# Recognition of a helical surface of Cas2 by a nanobody

A protein surface that mixes hydrophobic and charged groups poses a double problem: a partner must cover the hydrophobic parts while compensating any polar groups it strips of water. The site examined here, formed by helices and adjoining loops of the CRISPR-associated protein Cas2 from Pasteurellaceae, was such a surface.

Target sequence: MANLIVTYDLRNQRDYKTLIDAIKSCGTYAKLFESVWYIRSRTHTAEQCRDYLLQFIDNDDRLGVFDCSNNDFATTRALNKISGLWSN

Starting nanobody (VHH) sequence: QVQLVESGGGLVQAGGSLRLSCAASGFDSSKYSMGWYRQAPGKQRELVAAISEVGLQFYADFVEGRFTISRGNAKNTVYLQMNSLSVEDTAVYYCATKLPEKDGSLVTYWGQGTQVTVSS

Co-folded model of the target and the binder:
Amino acid sequence: MANLIVTYDLRNQRDYKTLIDAIKSCGTYAKLFESVWYIRSRTHTAEQCRDYLLQFIDNDDRLGVFDCSNNDFATTRALNKISGLWSN
Amino acid sequence: QVQLVESGGGLVQAGGSLRLSCAASGFDSSKYSMGWYRQAPGKQRELVAAISEVGLQFYADFVEGRFTISRGNAKNTVYLQMNSLSVEDTAVYYCATKLPEKDGSLVTYWGQGTQVTVSS
């Protein structure tokens, strides 16, 4: 079981429905903020969830998935790289 | 080199079935999410179905339970089983994946597409 936080910054996209439906499909869900969701996942790591959700965004969108239970994370096009700090 | 090659399209009567195949090469598709998209004449390309690395399946609302996405064992292949086809399903169907690159950019890899034509 993993506690995931999903956040996104969608650029020029008018229809969020497909991404939101995909987020909801990843597990038991709760919306925390306008672009922030909590997911309790039985199956996905943060990286697997991020890779799955990439299929539902445009190439200039930003998405991050953070595993609060395992201290794991995976991001695509994040404003800052944090992987080196996180691995310490 | 990442390549995706679709096959299995063709002409089918309404109510019929087709199975589309997407052969991947240049990467292990089982480690990534894969998707099927379609584009009908005069319309924008739209997501039909996706499958995650762990087998989670997504279907667009218009699929209405008629299609099934799956992975092939040991073949680096993704399938779309399409049943109860109607004229509205006529389109070019594309296999795709969106992958993060080492520079942080997001790149979409598309196949060439396979035509599905449903006659009434």
């Amino acid at each position: 079981m993993a506690n995931l936080i999903v956040t996104y910054d969608l650029r020029n996209q008018r229809d969020y429905k497909t991404l939101i439906d995909a987020i909801k499909s990843c597990g038991t869900y709760a919306k925390l903020f306008e672009s922030v969701w909590y997911i309790r996942s039985r199956t996905h790591t943060a990286e697997q969830c991020r890779d799955y959700l990439l299929q539902f965004i445009d190439n200039d969108d930003r998405l991050g998935v953070f595993d609060c239970s395992n201290n794991d994370f995976a991001t695509t096009r994040a404003l800052n790289k944090i992987s080196g700090l996180w691995s310490n | 080199q990442v390549q995706l090659v679709e096959s299995g399209g063709g002409l089918v009567q309404a109510g019929g079935s087709l199975r589309l195949s997407c052969a991947a090469s240049g990467f292990d598709s089982s480690k990534y999410s894969m998707g099927w998209y379609r584009q009908a004449p005069g319309k924008q390309r739209e997501l039909v179905a996706a499958i995650s690395e762990v087998g989670l399946q997504f279907y667009a609302d218009f699929v209405e339970g008629r299609f099934t996405i799956s992975r092939g064992n040991a073949k680096n292949t993704v399938y779309l089983q399409m049943n109860s086809l109607s004229v509205e399903d006529t389109a070019v169907y594309y296999c795709a994946t969106k992958l993060p690159e080492k520079d942080g950019s997001l790149v979409t890899y598309w196949g060439q597409g396979t035509q599905v034509t449903v006659s009434s």

All structures and binding outcomes were computed, with no laboratory measurement behind them. Numbering is sequential along each chain and follows no antibody scheme.

In the starting model, binder L47, A50 and F58 gathered around target F56, while binder S52 and L56 met target H44 and Y52. CDR3 lay along target L54 to N59, and binder D61 paired with target K17. Each variant was made from, and compared with, the working design, the best obtained up to that point.

(1) Due to P100E, the predicted interaction was reinforced. In CDR3, the proline had rested against target L54, whereas the glutamate formed a salt bridge with target R50. Binder L106 lost its backbone hydrogen bond to target N59. Either the new charge pair or release from proline's backbone constraint could have supplied the gain. The substitution was carried forward.

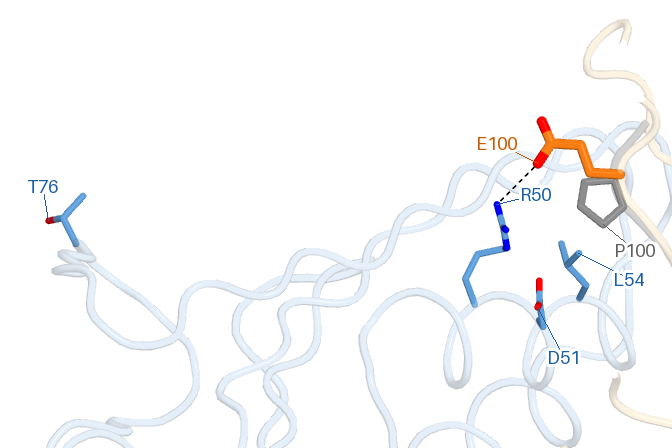
P100E near target R50, D51 and L54, with the old side chain gray, the new one orange and target residues blue. Dashes in these pictures mark polar contacts in a single prediction; the text counts only contacts that most of the models share.

(2) With E53R and F58Y, both in CDR2, predicted affinity diminished. The arginine gave up the glutamate's hydrogen bond to target Q48 but gained a salt bridge with target D51. The phenylalanine had touched target T18, D21, A22 and F56, of which the tyrosine kept only F56. Lost packing may have outweighed the added charge pair, although neither substitution was isolated. Both were discarded.

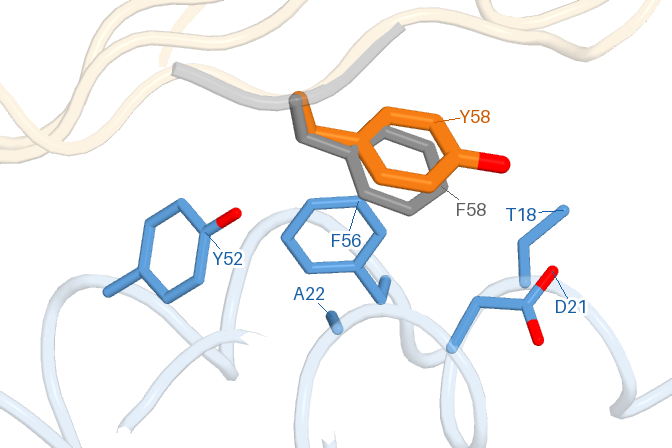
F58Y among target T18, D21, A22, Y52 and F56.

(3) According to the prediction, S52R and F58M made the binder far worse at holding the target. Binder S52 had hydrogen-bonded to target H44 and lain against target Y52, a setting that may have left little room for arginine, while methionine removed the ring beside target F56. The variant could not be placed reliably, so its contacts were unknown, and it was dropped.

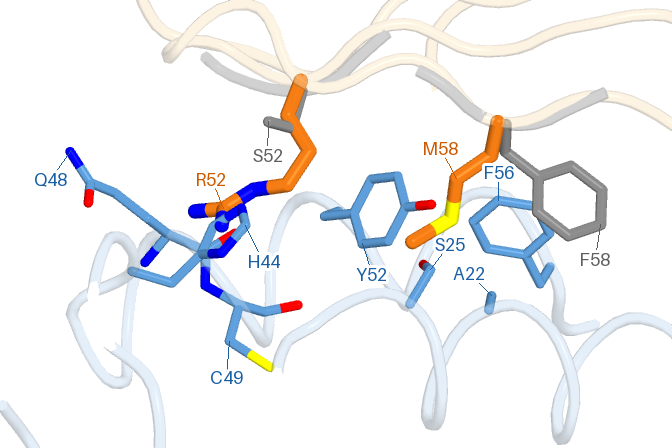
S52R and F58M with target A22, H44, Y52 and F56.

(4) K98F and L106T rendered the binder far less potent in modelled binding, and neither was kept. The original CDR3 residues had together covered target L54, Q55, I57 and N59, with binder K98 also hydrogen-bonding to target Q55 and the I57 backbone. No dependable geometry emerged for the variant. A rigid ring and a short polar group were plausibly poor replacements for two longer, more adaptable side chains.

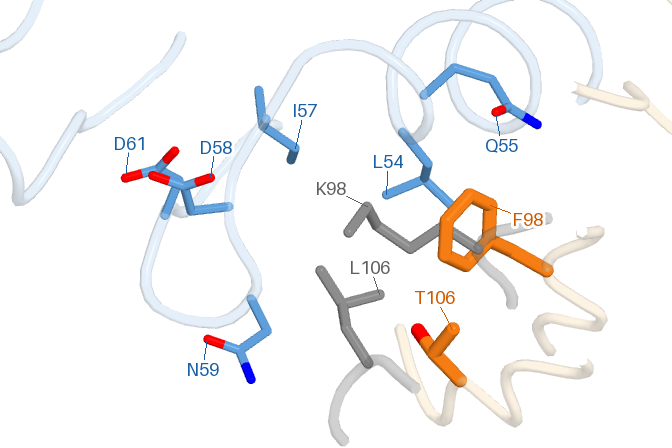
K98F and L106T beside target L54, Q55, I57 and N59.

(5) For F58Y with E100V, predicted binding persisted about unchanged. The tyrosine reached target T18 and F56 but missed D21 and A22, and binder A50 parted from target F56. The valine replaced the salt bridge to target R50 with packing against that residue. The substitutions could have been individually neutral or mutually offsetting, and the working design stayed as it was.

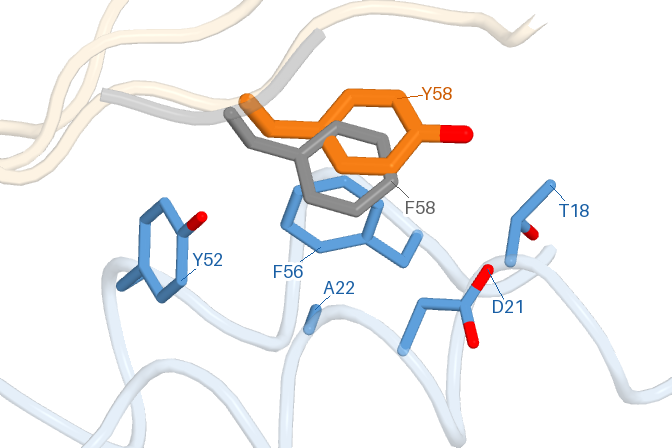
F58Y with target T18, D21, A22 and F56.

(6) Due to V54Y, the computed interaction was undermined. This CDR2 valine had leaned on target H44, in a loop at the edge of the site. The tyrosine variant had no trustworthy placement, so its contacts offered no explanation, though the broad, rigid ring may have been hard to accommodate. Valine was retained.

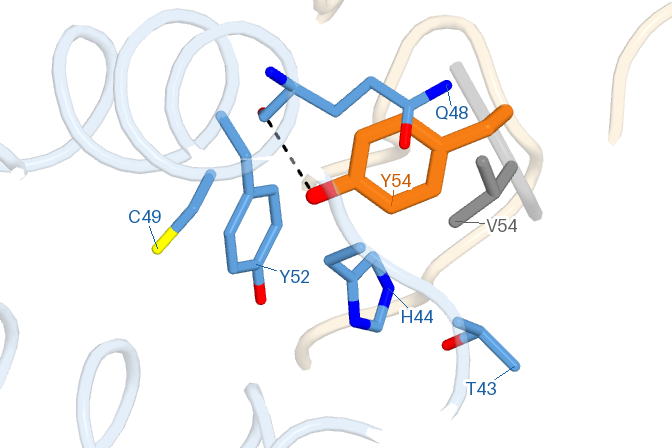
V54Y near target T43, H44 and Q48.

(7) With V54L and F58T, predicted affinity improved over the working design, and both were adopted. The leucine extended the contact at target H44 to T43. The threonine gave up target T18 but kept D21, A22 and F56, and hydrogen-bonded to target Y52 through both backbone and side chain. Binder S33, L47 and A50 gained packing on target Y52, T18 and Q55, respectively. A smaller polar residue may have let the surfaces settle closer, but the credit belonged to the pair.

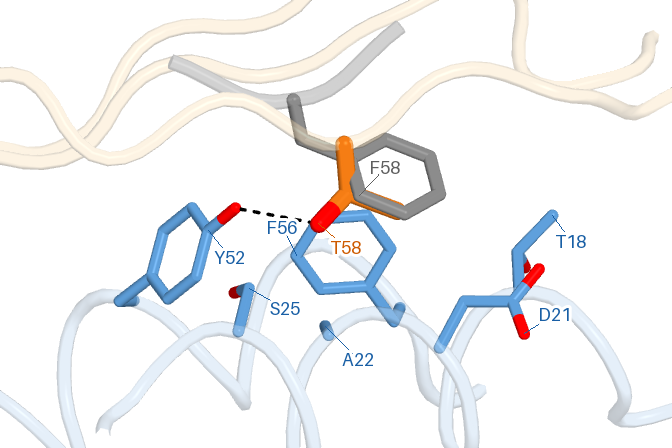
F58T among target D21, A22, Y52 and F56.

(8) According to the prediction, S29F and T58Y loosened the binder's hold. Position 29, in CDR1, made no lasting target contact in either form. The tyrosine exchanged target A22 for T18 and forfeited the hydrogen bonds to target Y52. Binder L47, A50 and D61 also lost packing on target T18, Q55 and K17, respectively. These losses pointed to position 58 as the likelier cause, and the variant was set aside.

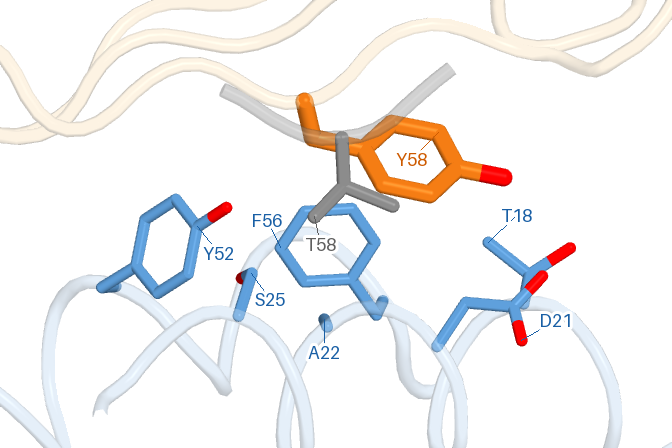
T58Y beside target T18, D21, A22, Y52 and F56.

(9) Y32K and V107R rendered the binder more potent in predicted binding, and both entered the working design. Before and after, CDR1 position 32 only grazed target D51, as CDR3 position 107 did target N59. Packing on target Q55 was gained by binder K98 and lost by binder A50. Added positive charge near target D51 and D58 might have helped at a distance, but direct contacts did not explain the result.

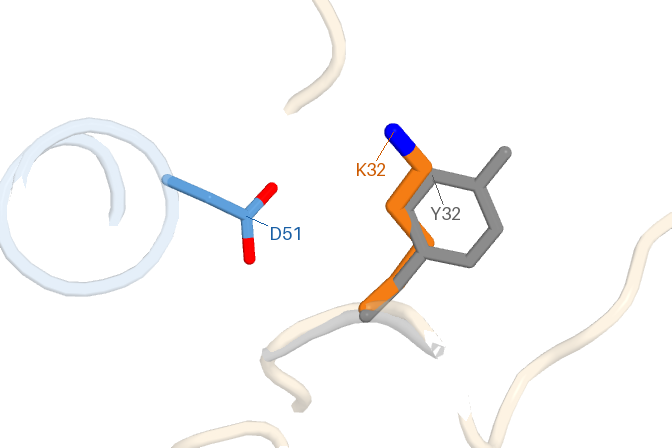
Y32K near target D51.

(10) For S33A with L54R, computed binding remained about level. In CDR1, alanine lost the serine's hydrogen bonds and packing with target D51 but still touched target Y52 and Q55. The arginine stayed against target H44 and hydrogen-bonded to the backbone of target T43, while binder A50 regained target Q55. These exchanges brought no net advantage and were not kept.

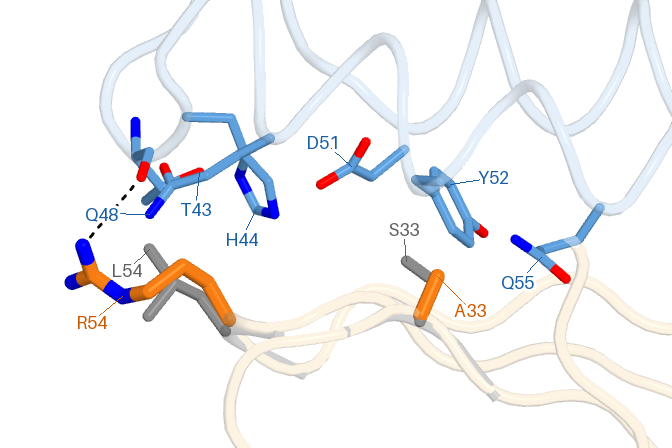
S33A and L54R with target T43, H44, D51, Y52 and Q55.

(11) With S33A alone, the predicted interaction was essentially undisturbed. The bonds to target D51 again disappeared, packing on target Y52 and Q55 remained, and binder A50 picked up target Q55. The serine's hydrogen bonds thus seemed to add little, as can happen when such bonds merely replace those made with water. Serine stayed in the working design.

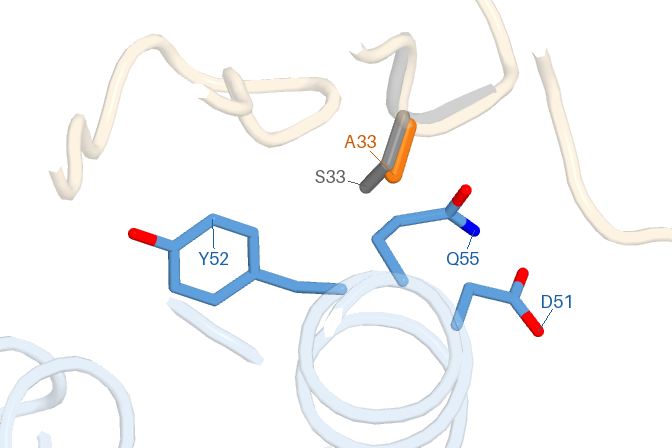
S33A beside target D51, Y52 and Q55.

(12) With Q57A and E100V, expected affinity rose, and both were carried forward. The CDR2 glutamine had brushed target S25 and Y52, and the alanine brushed only Y52. The valine surrendered the salt bridge and lay in marginal contact with target R50 and L54. Binder A50 gained packing on target Q55, while binder S33 and L47 lost it on target Y52 and T18. The contacts gave no clear reason for the gain, but the salt bridge was evidently dispensable in this combination.

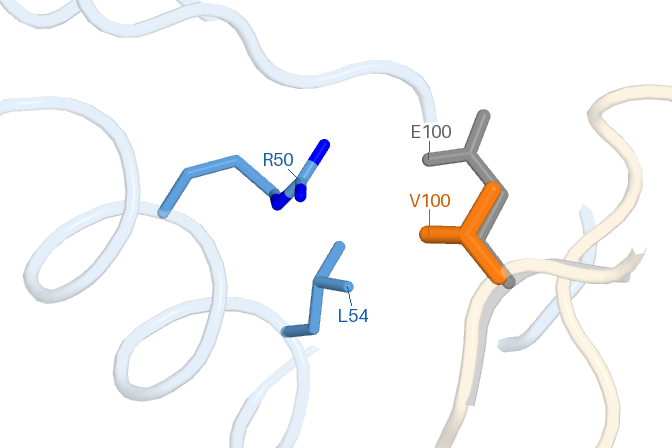
E100V near target R50 and L54.

(13) According to the prediction, S33K and V100K left the binder far less able to hold the target. No reliable bound arrangement was found. Lysine at 33 may have overfilled the space that serine occupied among target D51, Y52 and Q55, despite the nearby negative charge. Lysine at 100 may have been repelled by target R50. Neither was adopted.

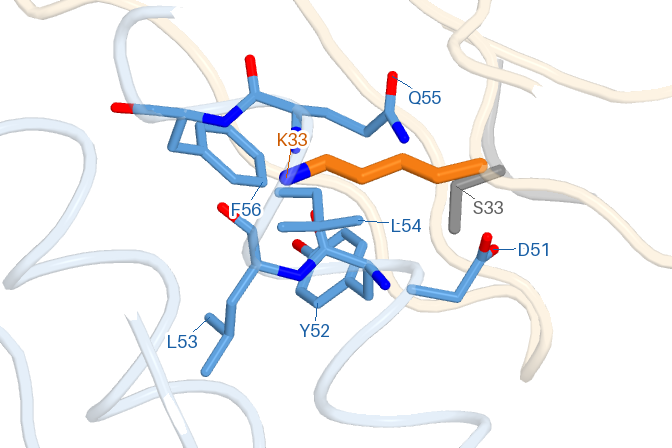
S33K among target D51, Y52, L54 and Q55.

(14) S33A, applied to the newer working design, rendered the binder neither more nor less potent in modelled binding. Alanine lost the hydrogen bonds to target D51 and the Y52 backbone, and nestled against target Y52 and Q55. Small size appeared to matter more here than the hydroxyl. The working design was unchanged.

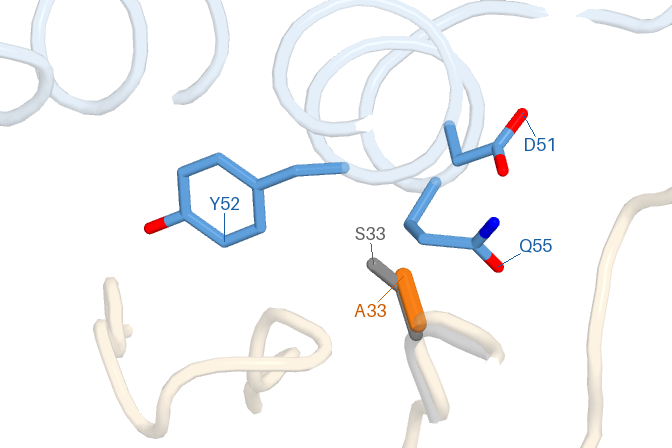
S33A with target D51, Y52 and Q55.

(15) For S33I with Y59N, predicted binding deteriorated sharply, and the variant, whose position on the target was uncertain, was rejected. Binder S33 had been closely engaged with target D51, Y52 and Q55, whereas binder Y59 in CDR2 only skimmed target T18. Crowding by the branched isoleucine would fit the earlier results at 33, although loss of the tyrosine could also have disturbed the nanobody itself.

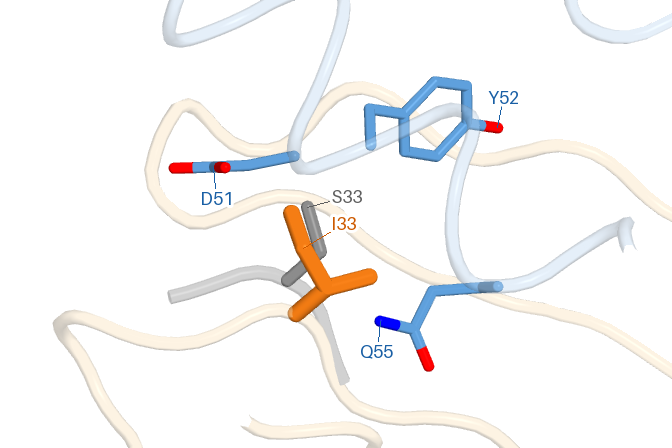
S33I beside target D51, Y52 and Q55.

(16) Due to S29F and E53S, the modelled interaction was strengthened, and both were retained. Position 29 still had no persistent contact with the target, and serine at 53, like the glutamate before it, scarcely reached target Q48. Binder L47 recovered its packing on target T18. Removing a negative charge near target D51, or altering loop shape, might have contributed, but the contacts left the cause unresolved.

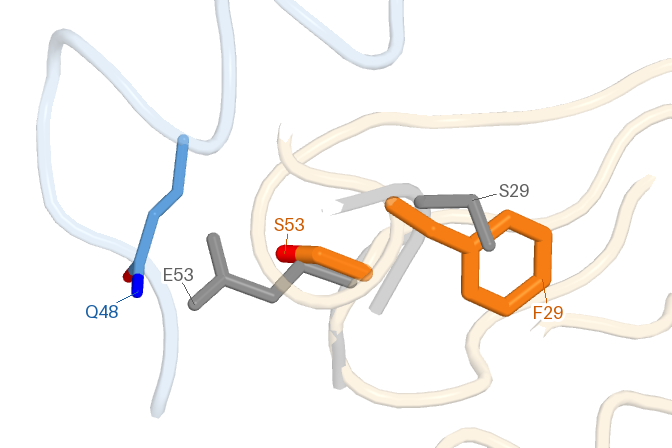
E53S and S29F with target Q48.

(17) With S33A and T58Y, predicted affinity fell, and neither was kept. The alanine lost the serine's hydrogen bonds. The tyrosine touched target T18 and F56 but lost D21, A22 and the bonds to Y52, and binder L47, A50 and D61 again shed packing. A new salt bridge from binder K32 to target D51, and contact between binder L54 and target T43, did not compensate. Since S33A alone had been neutral in earlier designs, T58Y was the probable liability.

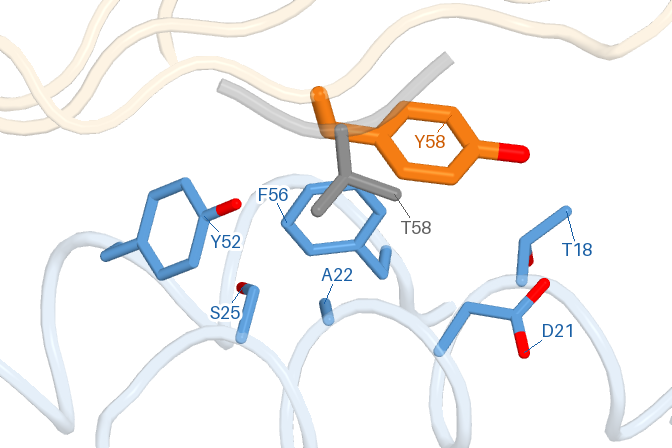
T58Y among target T18, D21, A22, Y52 and F56.

(18) L54N and L106M rendered the binder less potent in computed binding, and both were discarded. The asparagine traded packing on target H44 and Q48 for a hydrogen bond to the target T43 backbone, while the methionine kept the leucine's partners, target L54, I57 and N59. Binder T58 and V100 gained contact with target T18 and R50, but binder L56 withdrew from target S25 and C26, and binder K98 lost a hydrogen bond to target N59. Looser CDR2 packing was a plausible cause, though the two effects were not separated.

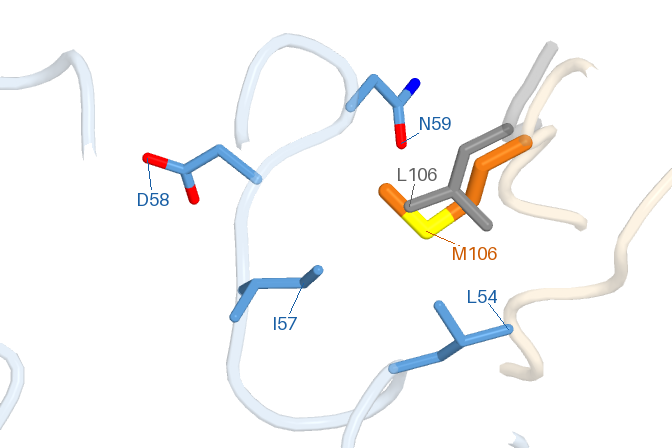
L106M beside target L54, I57 and N59.

The best design overall was variant 16, which had a confidently modelled interface and was predicted to bind far better than the starting nanobody. Relative to that sequence, it carried S29F, Y32K, E53S, V54L, Q57A, F58T, P100V and V107R.

Final sequence: QVQLVESGGGLVQAGGSLRLSCAASGFDFSKKSMGWYRQAPGKQRELVAAISSLGLATYADFVEGRFTISRGNAKNTVYLQMNSLSVEDTAVYYCATKLVEKDGSLRTYWGQGTQVTVSS

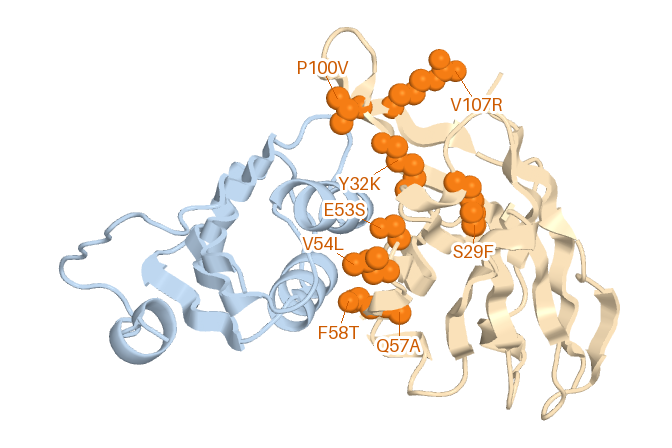
The whole final complex, with the target pale blue, the binder pale orange and side chains that differ from the start as orange spheres.

The predictions favored a binder that enclosed target Y52 and F56 with compact or aliphatic side chains. Binder L47, A50 and L56 supplied packing, S52 and T58 added hydrogen bonds, and leucine at 54 covered target H44, where arginine also seemed tolerated. Position 33 was suited to a small residue, either serine or alanine. Binder K98 and L106, supported by Y37 and T108, held the target stretch from L54 to N59, and binder D61 paired with target K17. Several of these positions were never varied, so their importance rested on modelled contacts alone.

At the rim, the predictions favored glutamate or valine at binder position 100, and combinations that added positive charge at 32 and 107 or removed negative charge at 53. They disfavored tyrosine at 54 and variants with tyrosine in place of T58. The largest predicted losses came with bulky residues at 33 or 52 and with joint replacement of K98 and L106, always in paired substitutions. Overall, close fit appeared a better guide to predicted affinity than the addition of any one salt bridge or hydrogen bond.